The target is an HNH domain-containing protein from Embryophyta.

Target sequence: MVRGLSRGVRGIVKQSRKHKQGEEDSEPRSPPSGPRSFPPDVKELCWQKAEVVKGRDPTRWRRDPVGNLVFRKLVGCSGCLCYDYDHVIPYSKGGTSTVENCQVLQAAVNRAKGNRTHIAMSELAQKSVYCRLSGRDMDVMEMTAYGDVHHEPGGCNIQ

Starting minibinder sequence: MKVKLKKGDEIFEIEIKEKGKKAKLFIRELNDDDETIGEVKINANEFHKLKLSENATVYVFVEGDLEYMIVMNSFGRAVLFINGKLLPFKIL

The two are predicted to dock like this:
Amino acid sequence: MVRGLSRGVRGIVKQSRKHKQGEEDSEPRSPPSGPRSFPPDVKELCWQKAEVVKGRDPTRWRRDPVGNLVFRKLVGCSGCLCYDYDHVIPYSKGGTSTVENCQVLQAAVNRAKGNRTHIAMSELAQKSVYCRLSGRDMDVMEMTAYGDVHHEPGGCNIQ
Amino acid sequence: MKVKLKKGDEIFEIEIKEKGKKAKLFIRELNDDDETIGEVKINANEFHKLKLSENATVYVFVEGDLEYMIVMNSFGRAVLFINGKLLPFKIL
Repeated sequence: MVRGLSRGVRGIVKQSRKHKQGEEDSEPRSPPSGPRSFPPDVKELCWQKAEVVKGRDPTRWRRDPVGNLVFRKLVGCSGCLCYDYDHVIPYSKGGTSTVENCQVLQAAVNRAKGNRTHIAMSELAQKSVYCRLSGRDMDVMEMTAYGDVHHEPGGCNIQ
Repeated sequence: MKVKLKKGDEIFEIEIKEKGKKAKLFIRELNDDDETIGEVKINANEFHKLKLSENATVYVFVEGDLEYMIVMNSFGRAVLFINGKLLPFKIL
């Protein structure tokens, strides 16, 4: 292969991989209709329920229930900082799109969870995709996405 | 789309070629004369493009166990993460 990358890029490529196992419970026949999507105000309240990241702006960074770091602007993608607004009780099994039934969940964990209701938190944690961000990496992400960096939540009102 | 990035003394070019809902990612190493001395073509099985703001876009490519995330903005910054690890590039 004539396309060598520098050593920094090559070193990262060797991460350990997780085994794949896409299990889905059989779904009940379609639940009664109701909005599947969380309304924007429910999503905001759901974000505010998620665990804060010590020393970081809580409007930009949170942790999901299994401990994964997530970034506010990366909703609906598949990367390790990406997350979804997830129905705790799956919509396909009658869960409503309310704040009580909403959690922020790393996209990879959410995909592995599917519509299952009988999966332990420790098992979900094993489905996590590891993000290797340092504090400096988080700063660069914020600078790129927002144009500034906020530290120490609650103290900064400057964009 | 092409962006030249510098990491220390090294110069890289990131090219994203979009066709419909699919895209290809090329990462090239350049010498001081802008000649390609190395190239990696990423054959992604997943591609995502998200608009983060009026001025920032993220591209995510997944190839097996590898995740490439390129975040670009109109203020002259582009960054590349591989499996969540930032490669500290500056736009030339």

All structures and outcomes here are computed predictions, untested by experiment.

The first trial makes the replacement K85E in binder strand 8, where Lys85 rests against target Ile12. The predicted consequence for complex formation is a loss, so the starting design remains the current lead. The variant cannot be placed reliably on the target, which leaves charge reversal as only a possible cause.

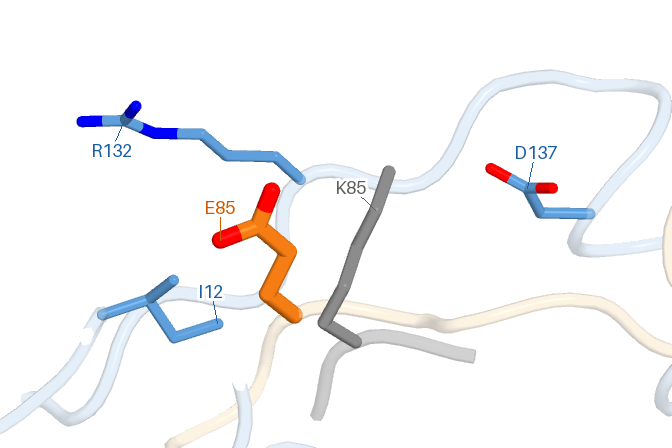
K85E near target Ile12, Arg132 and Asp137, with the old side chain gray, the new one orange and target residues blue. Here and below, any dashes link polar atoms that lie close in one sampled model; the description keeps to bonds found in a majority of the models.

I82Y replaces a strand 7 isoleucine that touches target Ile12 and Val13. The variant is expected to bind about as well as the current lead and is not kept. The binder repositions, Tyr82 finds no lasting partner, and binder Leu87 leaves target Ile12, suggesting that these contacts contribute little.

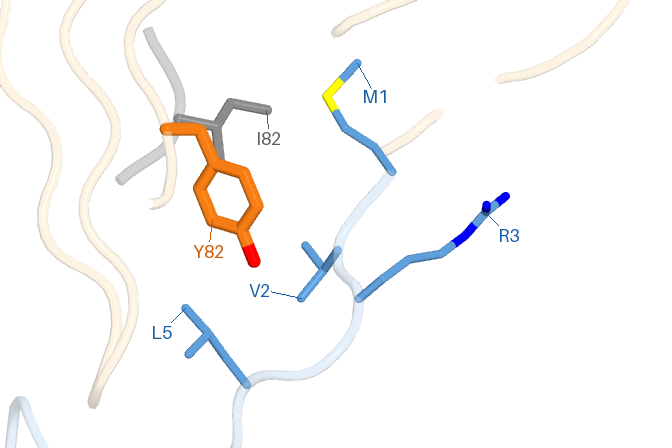
I82Y with target Met1, Val2, Arg3 and Leu5.

In strand 6, N73Y replaces an asparagine that hydrogen-bonds to the backbone of target Thr144. Predicted affinity goes down, and Asn73 stays. No dependable pose emerges, but a bulky ring probably cannot reproduce the short amide's bond.

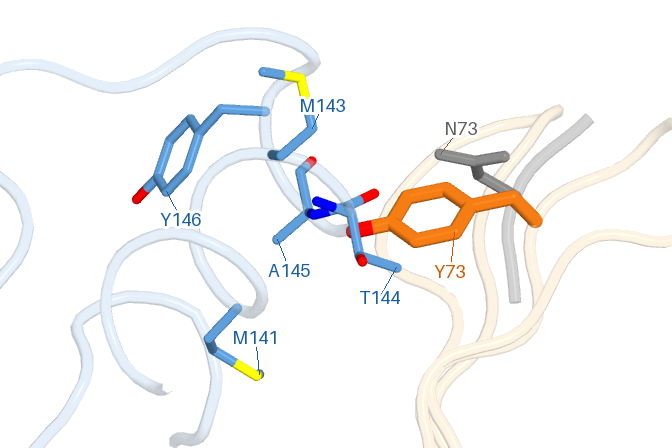
N73Y overlaid on the earlier pose, near target Met143, Thr144 and Ala145.

H48T alters a strand 4 histidine that has no stable contact with the target. Modelled affinity holds roughly steady, and the current lead is unchanged. Although the pose moves, Thr48 also lacks a partner, which may explain the indifference.

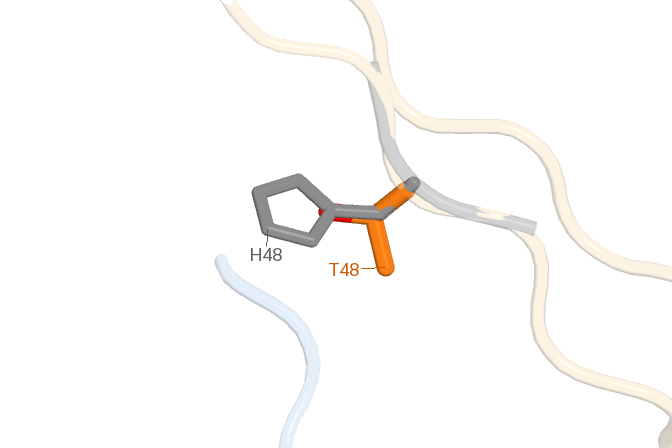
H48T, with no target residue close enough to draw.

N83D changes a binder loop residue that makes no persistent target contact. The computed effect on complex formation is negligible, so Asn83 is retained. Asp83 meets target Ser16, binder Val40 reaches target Val13, and binder Lys41 and Glu63 form polar links to target Arg17. Extra contacts in this region apparently add little.

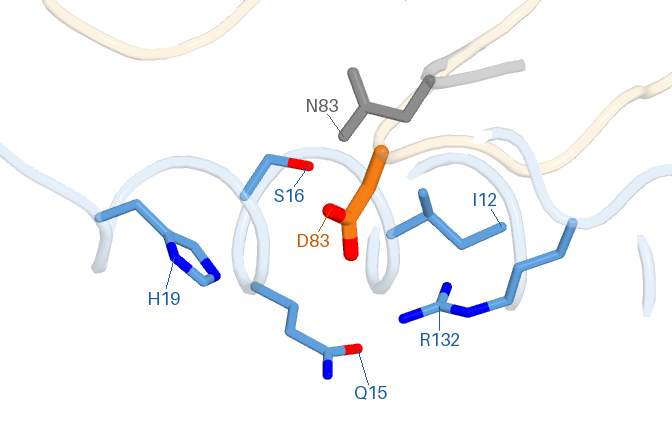
N83D near target Ile12, Gln15, Ser16 and His19.

V58A shortens a strand 5 valine that grazes target Leu74. The variant is predicted to be far better able to bind and becomes the current lead. Ala58 still only brushes Leu74, but the binder resettles, bringing its Leu50 onto target Leu74 and its Phe81 onto target Leu133, while its Leu87 leaves target Ile12. Removing bulk may let the surrounding sheet sit more snugly.

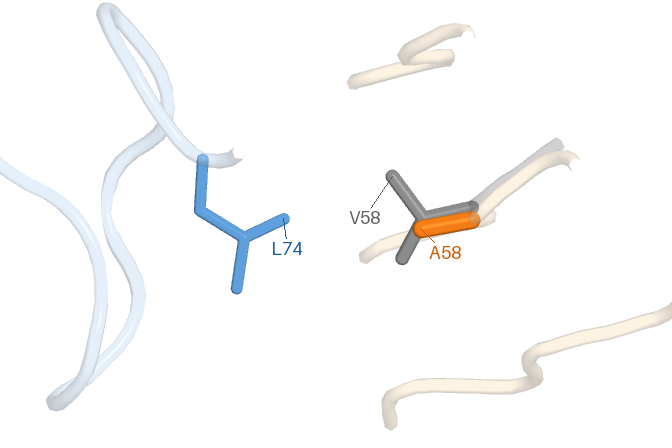
V58A beside target Leu74.

N73T returns to the asparagine bonded to the backbone of target Thr144. Predicted affinity falls, and the replacement is dropped. Thr73 merely skims Thr144, and despite new contacts elsewhere, binder Ser53 and Ala56 lose hold of target Ala145. Like tyrosine, threonine seems to lack the geometry for the hydrogen bond.

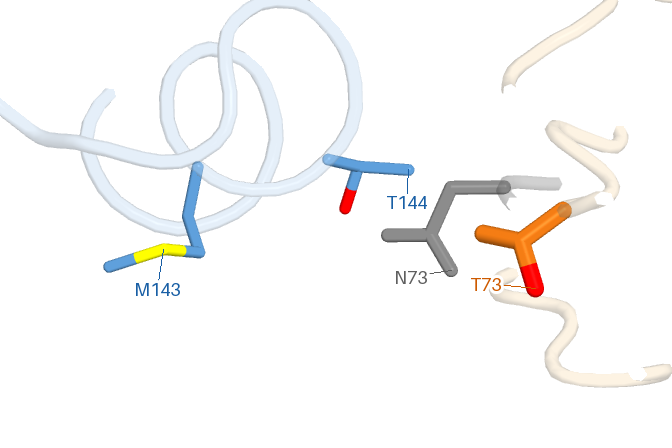
N73T beside target Met143 and Thr144.

R77V replaces a strand 7 arginine in light contact with target Met143 and Thr144. Computed affinity declines, so Arg77 remains. Val77 presses against Thr144, but the pose changes, separating binder Leu50 from target Leu74 and binder Leu86 from target Val140. The short, branched side chain may gain local packing at the expense of the wider fit.

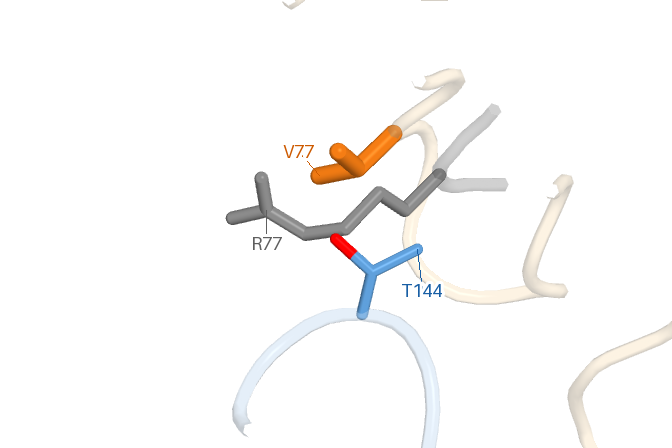
R77V beside target Thr144.

Also in strand 7, F81I replaces a phenylalanine lying against target Leu133. The predicted result for complex formation is a gain, and Ile81 joins Ala58 in the current lead. It lightly touches target Cys80, Leu81 and Met141, while binder Leu50 leaves target Leu74 and binder Glu67 loses its bond to the Cys80 backbone. A smaller hydrophobe may fit more easily, though the contacts do not explain the gain.

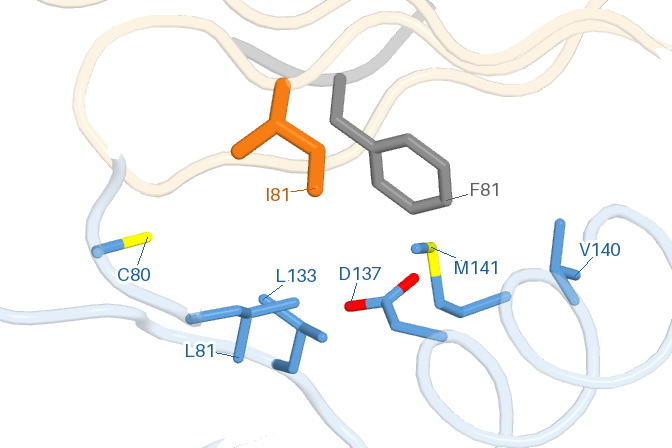
F81I among target Cys80, Leu81, Leu133 and Met141.

The next trial pairs L52Q in strand 4 with E67D in strand 6, where Leu52 touches target Lys73 and Glu67 touches target Gly79. The variant is expected to be about equally able to bind, and neither replacement is kept. Gln52 hydrogen-bonds to the Lys73 backbone and contacts target Lys73 and Ala145, Asp67 meets target Ser78 and Gly79, and binder Val79 reaches target Thr144. The cost of burying a polar amide might offset these additions, but the two effects cannot be separated.

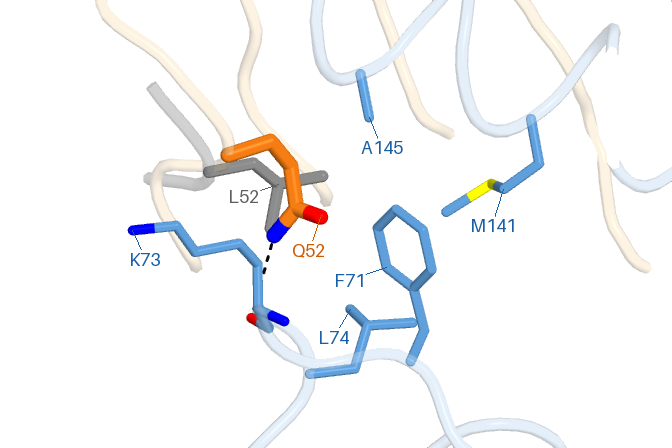
L52Q near target Lys73, Leu74 and Ala145.

L66D and E67H change neighbors in strand 6, where Leu66 has no regular target partner and Glu67 lies against target Gly79. Predicted affinity goes up, and both enter the current lead. Asp66 stays unengaged, whereas His67 bonds to the backbone of target Ser78 and contacts target Gly79 and Val129. Binder Leu50 and Leu52 gain packing with target Leu74, and Leu52 with target Ala145, while links to target Met143 and Arg132 lapse. His67 looks the likelier contributor, but no variant isolates it.

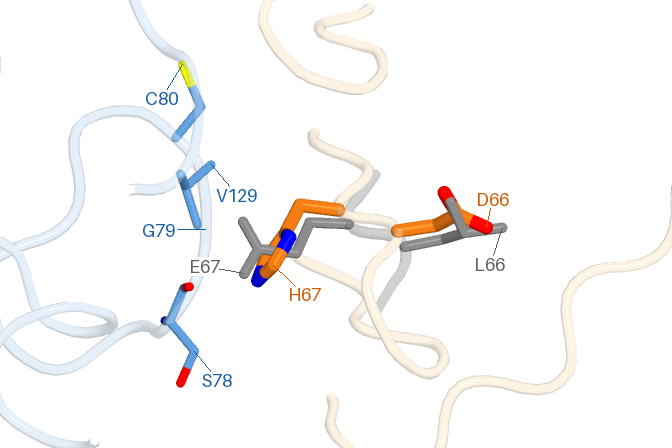
L66D and E67H with target Ser78, Gly79, Cys80 and Val129.

L86K puts lysine in strand 8, where Leu86 nestles against target Leu133, Asp137 and Val140. Modelled affinity declines sharply, and Leu86 is retained. Lys86 holds no steady contact, even with the acidic Asp137, and the shifted binder loses contacts with target Ala145 and Cys80. This largely nonpolar patch probably needs a hydrophobic partner.

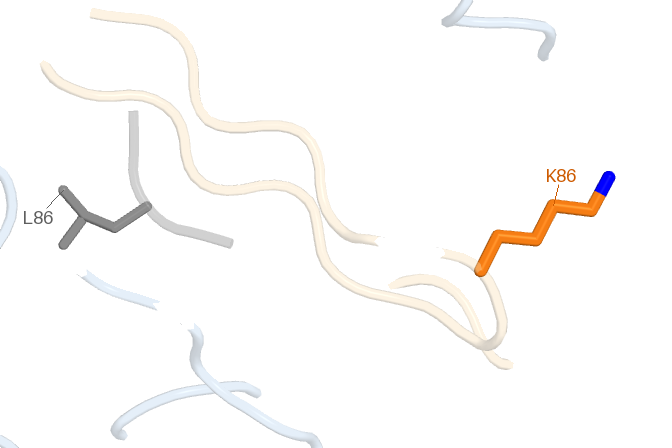
L86K, with no target residue near enough to be shown.

L52Y replaces the strand 4 leucine that now spans target Lys73, Leu74 and Ala145. The computed consequence for complex formation is a large loss, leaving the current lead in place. Tyr52 keeps Lys73 and Ala145 but misses Leu74. As the pose moves, binder Ser53 and Ile81 disengage from target Ala145 and Cys80, respectively. Since glutamine is tolerated here alongside E67D, ring bulk seems a likelier problem than polarity.

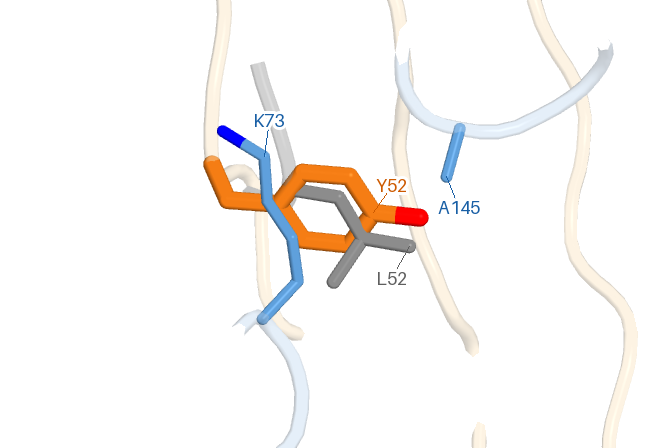
L52Y beside target Lys73 and Ala145.

S53Y and I81F are tried together. Ser53 in strand 4 bonds to the backbone of target Ala145, and Ile81 in strand 7 rests on target Cys80. The variant is predicted to be far less able to bind and is set aside. In an altered pose, Tyr53 trades the bond for packing with target Lys73 and Tyr146, while Phe81 contacts target Cys80, Leu81, Leu133 and Met141. The rings may disturb the overall seating. The earlier preference for Ile81 implicates Phe81, but the share due to Tyr53 is unknown.

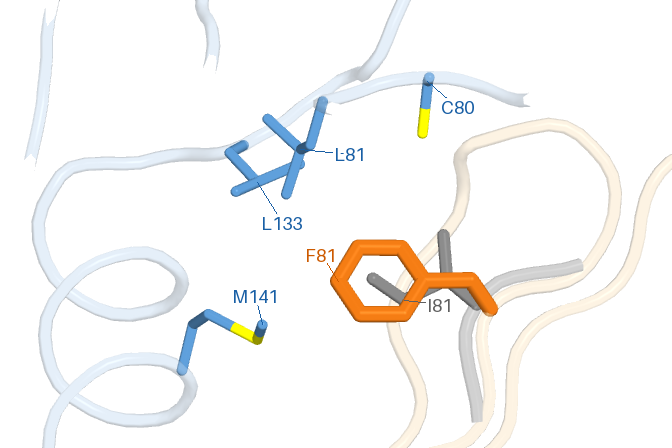
I81F among target Cys80, Leu81, Leu133 and Met141.

I81R replaces the same isoleucine against target Cys80. Predicted affinity drops steeply, so Ile81 stays. Arg81 touches Cys80 and bonds to its backbone, yet the binder moves, pulling its Leu50 and Leu52 off target Leu74 and its Leu86 off target Val140. Together with phenylalanine, this suggests that the site prefers a compact nonpolar side chain.

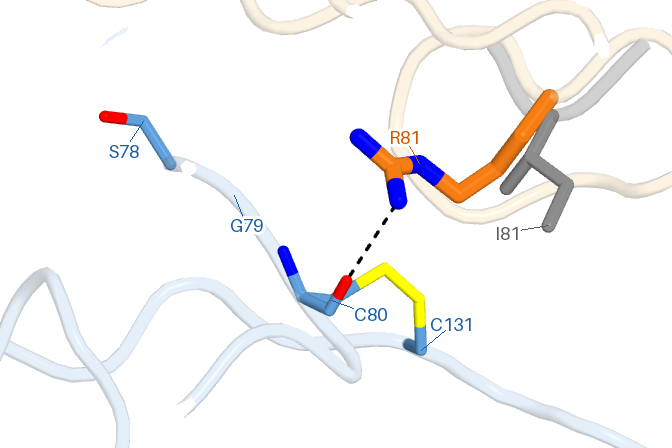
I81R near target Ser78, Gly79, Cys80 and Cys131.

H48Q revisits strand 4, where His48 now lies against target Cys77 and hydrogen-bonds to target Ser78. Computed affinity holds about steady, and His48 is kept. Gln48 preserves both interactions and adds bonds to the backbones of target Gly76 and Ser78. The pose shifts and some contacts with target Leu74 and Ala145 disappear, perhaps cancelling the benefit.

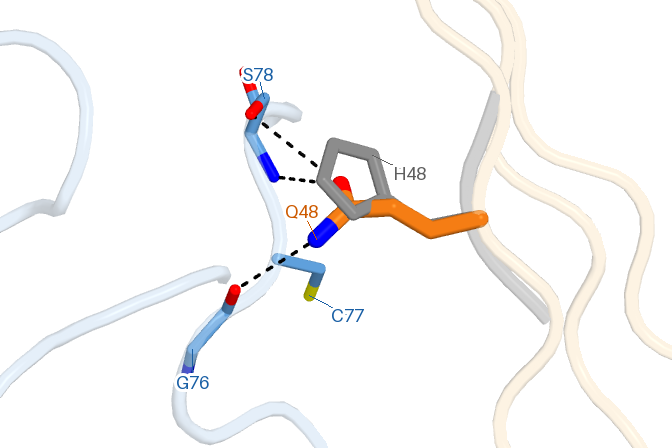
H48Q beside target Gly76, Cys77 and Ser78.

R77L replaces the strand 7 arginine, which now just grazes target Thr144. The predicted effect on complex formation is essentially nil, and the current lead stands. Leu77 brushes target Met143 and Thr144, while a shifted pose exchanges contacts at target Leu74 and Ala145 for bonds to target Lys73 and Arg132. The charge seems dispensable, so valine's earlier penalty may reflect its shape.

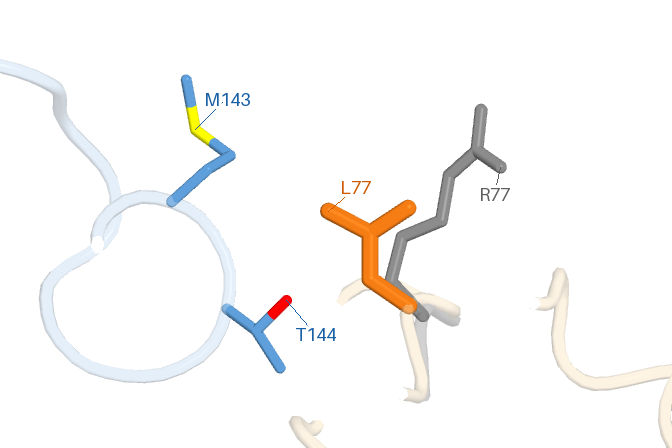
R77L beside target Met143 and Thr144.

The best design overall carries V58A, L66D, E67H and F81I. It is predicted to bind far better than the start, with a confidently modelled interface.

Final sequence: MKVKLKKGDEIFEIEIKEKGKKAKLFIRELNDDDETIGEVKINANEFHKLKLSENATAYVFVEGDDHYMIVMNSFGRAVLIINGKLLPFKIL

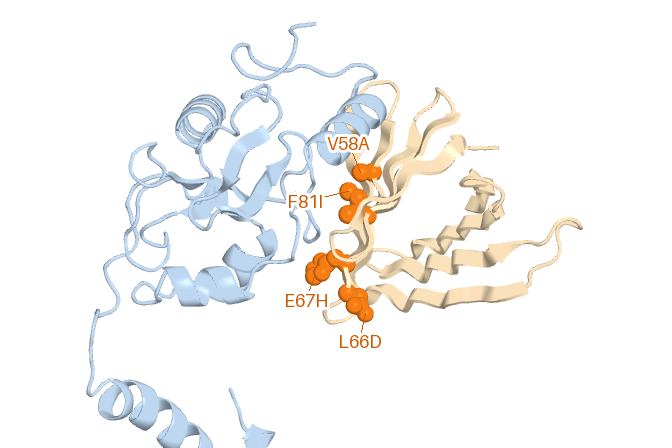
The final complex, with the target pale blue, the binder pale orange and side chains that differ from the start as orange spheres.

Against this target, the predictions favor a sheet of modestly sized hydrophobic side chains. Binder Leu50, Leu52 and Met69 cover target Leu74, while binder Val60, Val62 and Ile81 meet target Cys77, Ser78 and Cys80, respectively. Binder Ala56, Val71 and Val79 line the target's helical stretch from Met141 to Ala145, and binder Leu86 covers target Leu133, Asp137 and Val140. At binder position 58, alanine is strongly preferred to valine despite little direct contact.

The favored polar residues are those that reach a partner without disturbing this packing. Binder Asn73 and Ser53 bond to the backbones of target Thr144 and Ala145, although the Ser53 bond can lapse without a clear penalty. Binder Glu46, His48 and His67 bond to target Ser78, with glutamine serving about as well at position 48, and Glu46 also forms a salt bridge with target Arg111.

On the binder, the predictions argue against tyrosine at 52, phenylalanine or arginine at 81, lysine at 86, valine at 77, and tyrosine or threonine at 73, as well as glutamate at 85 in the starting design. They favor preserving the fit of the whole sheet over adding contacts at a single residue.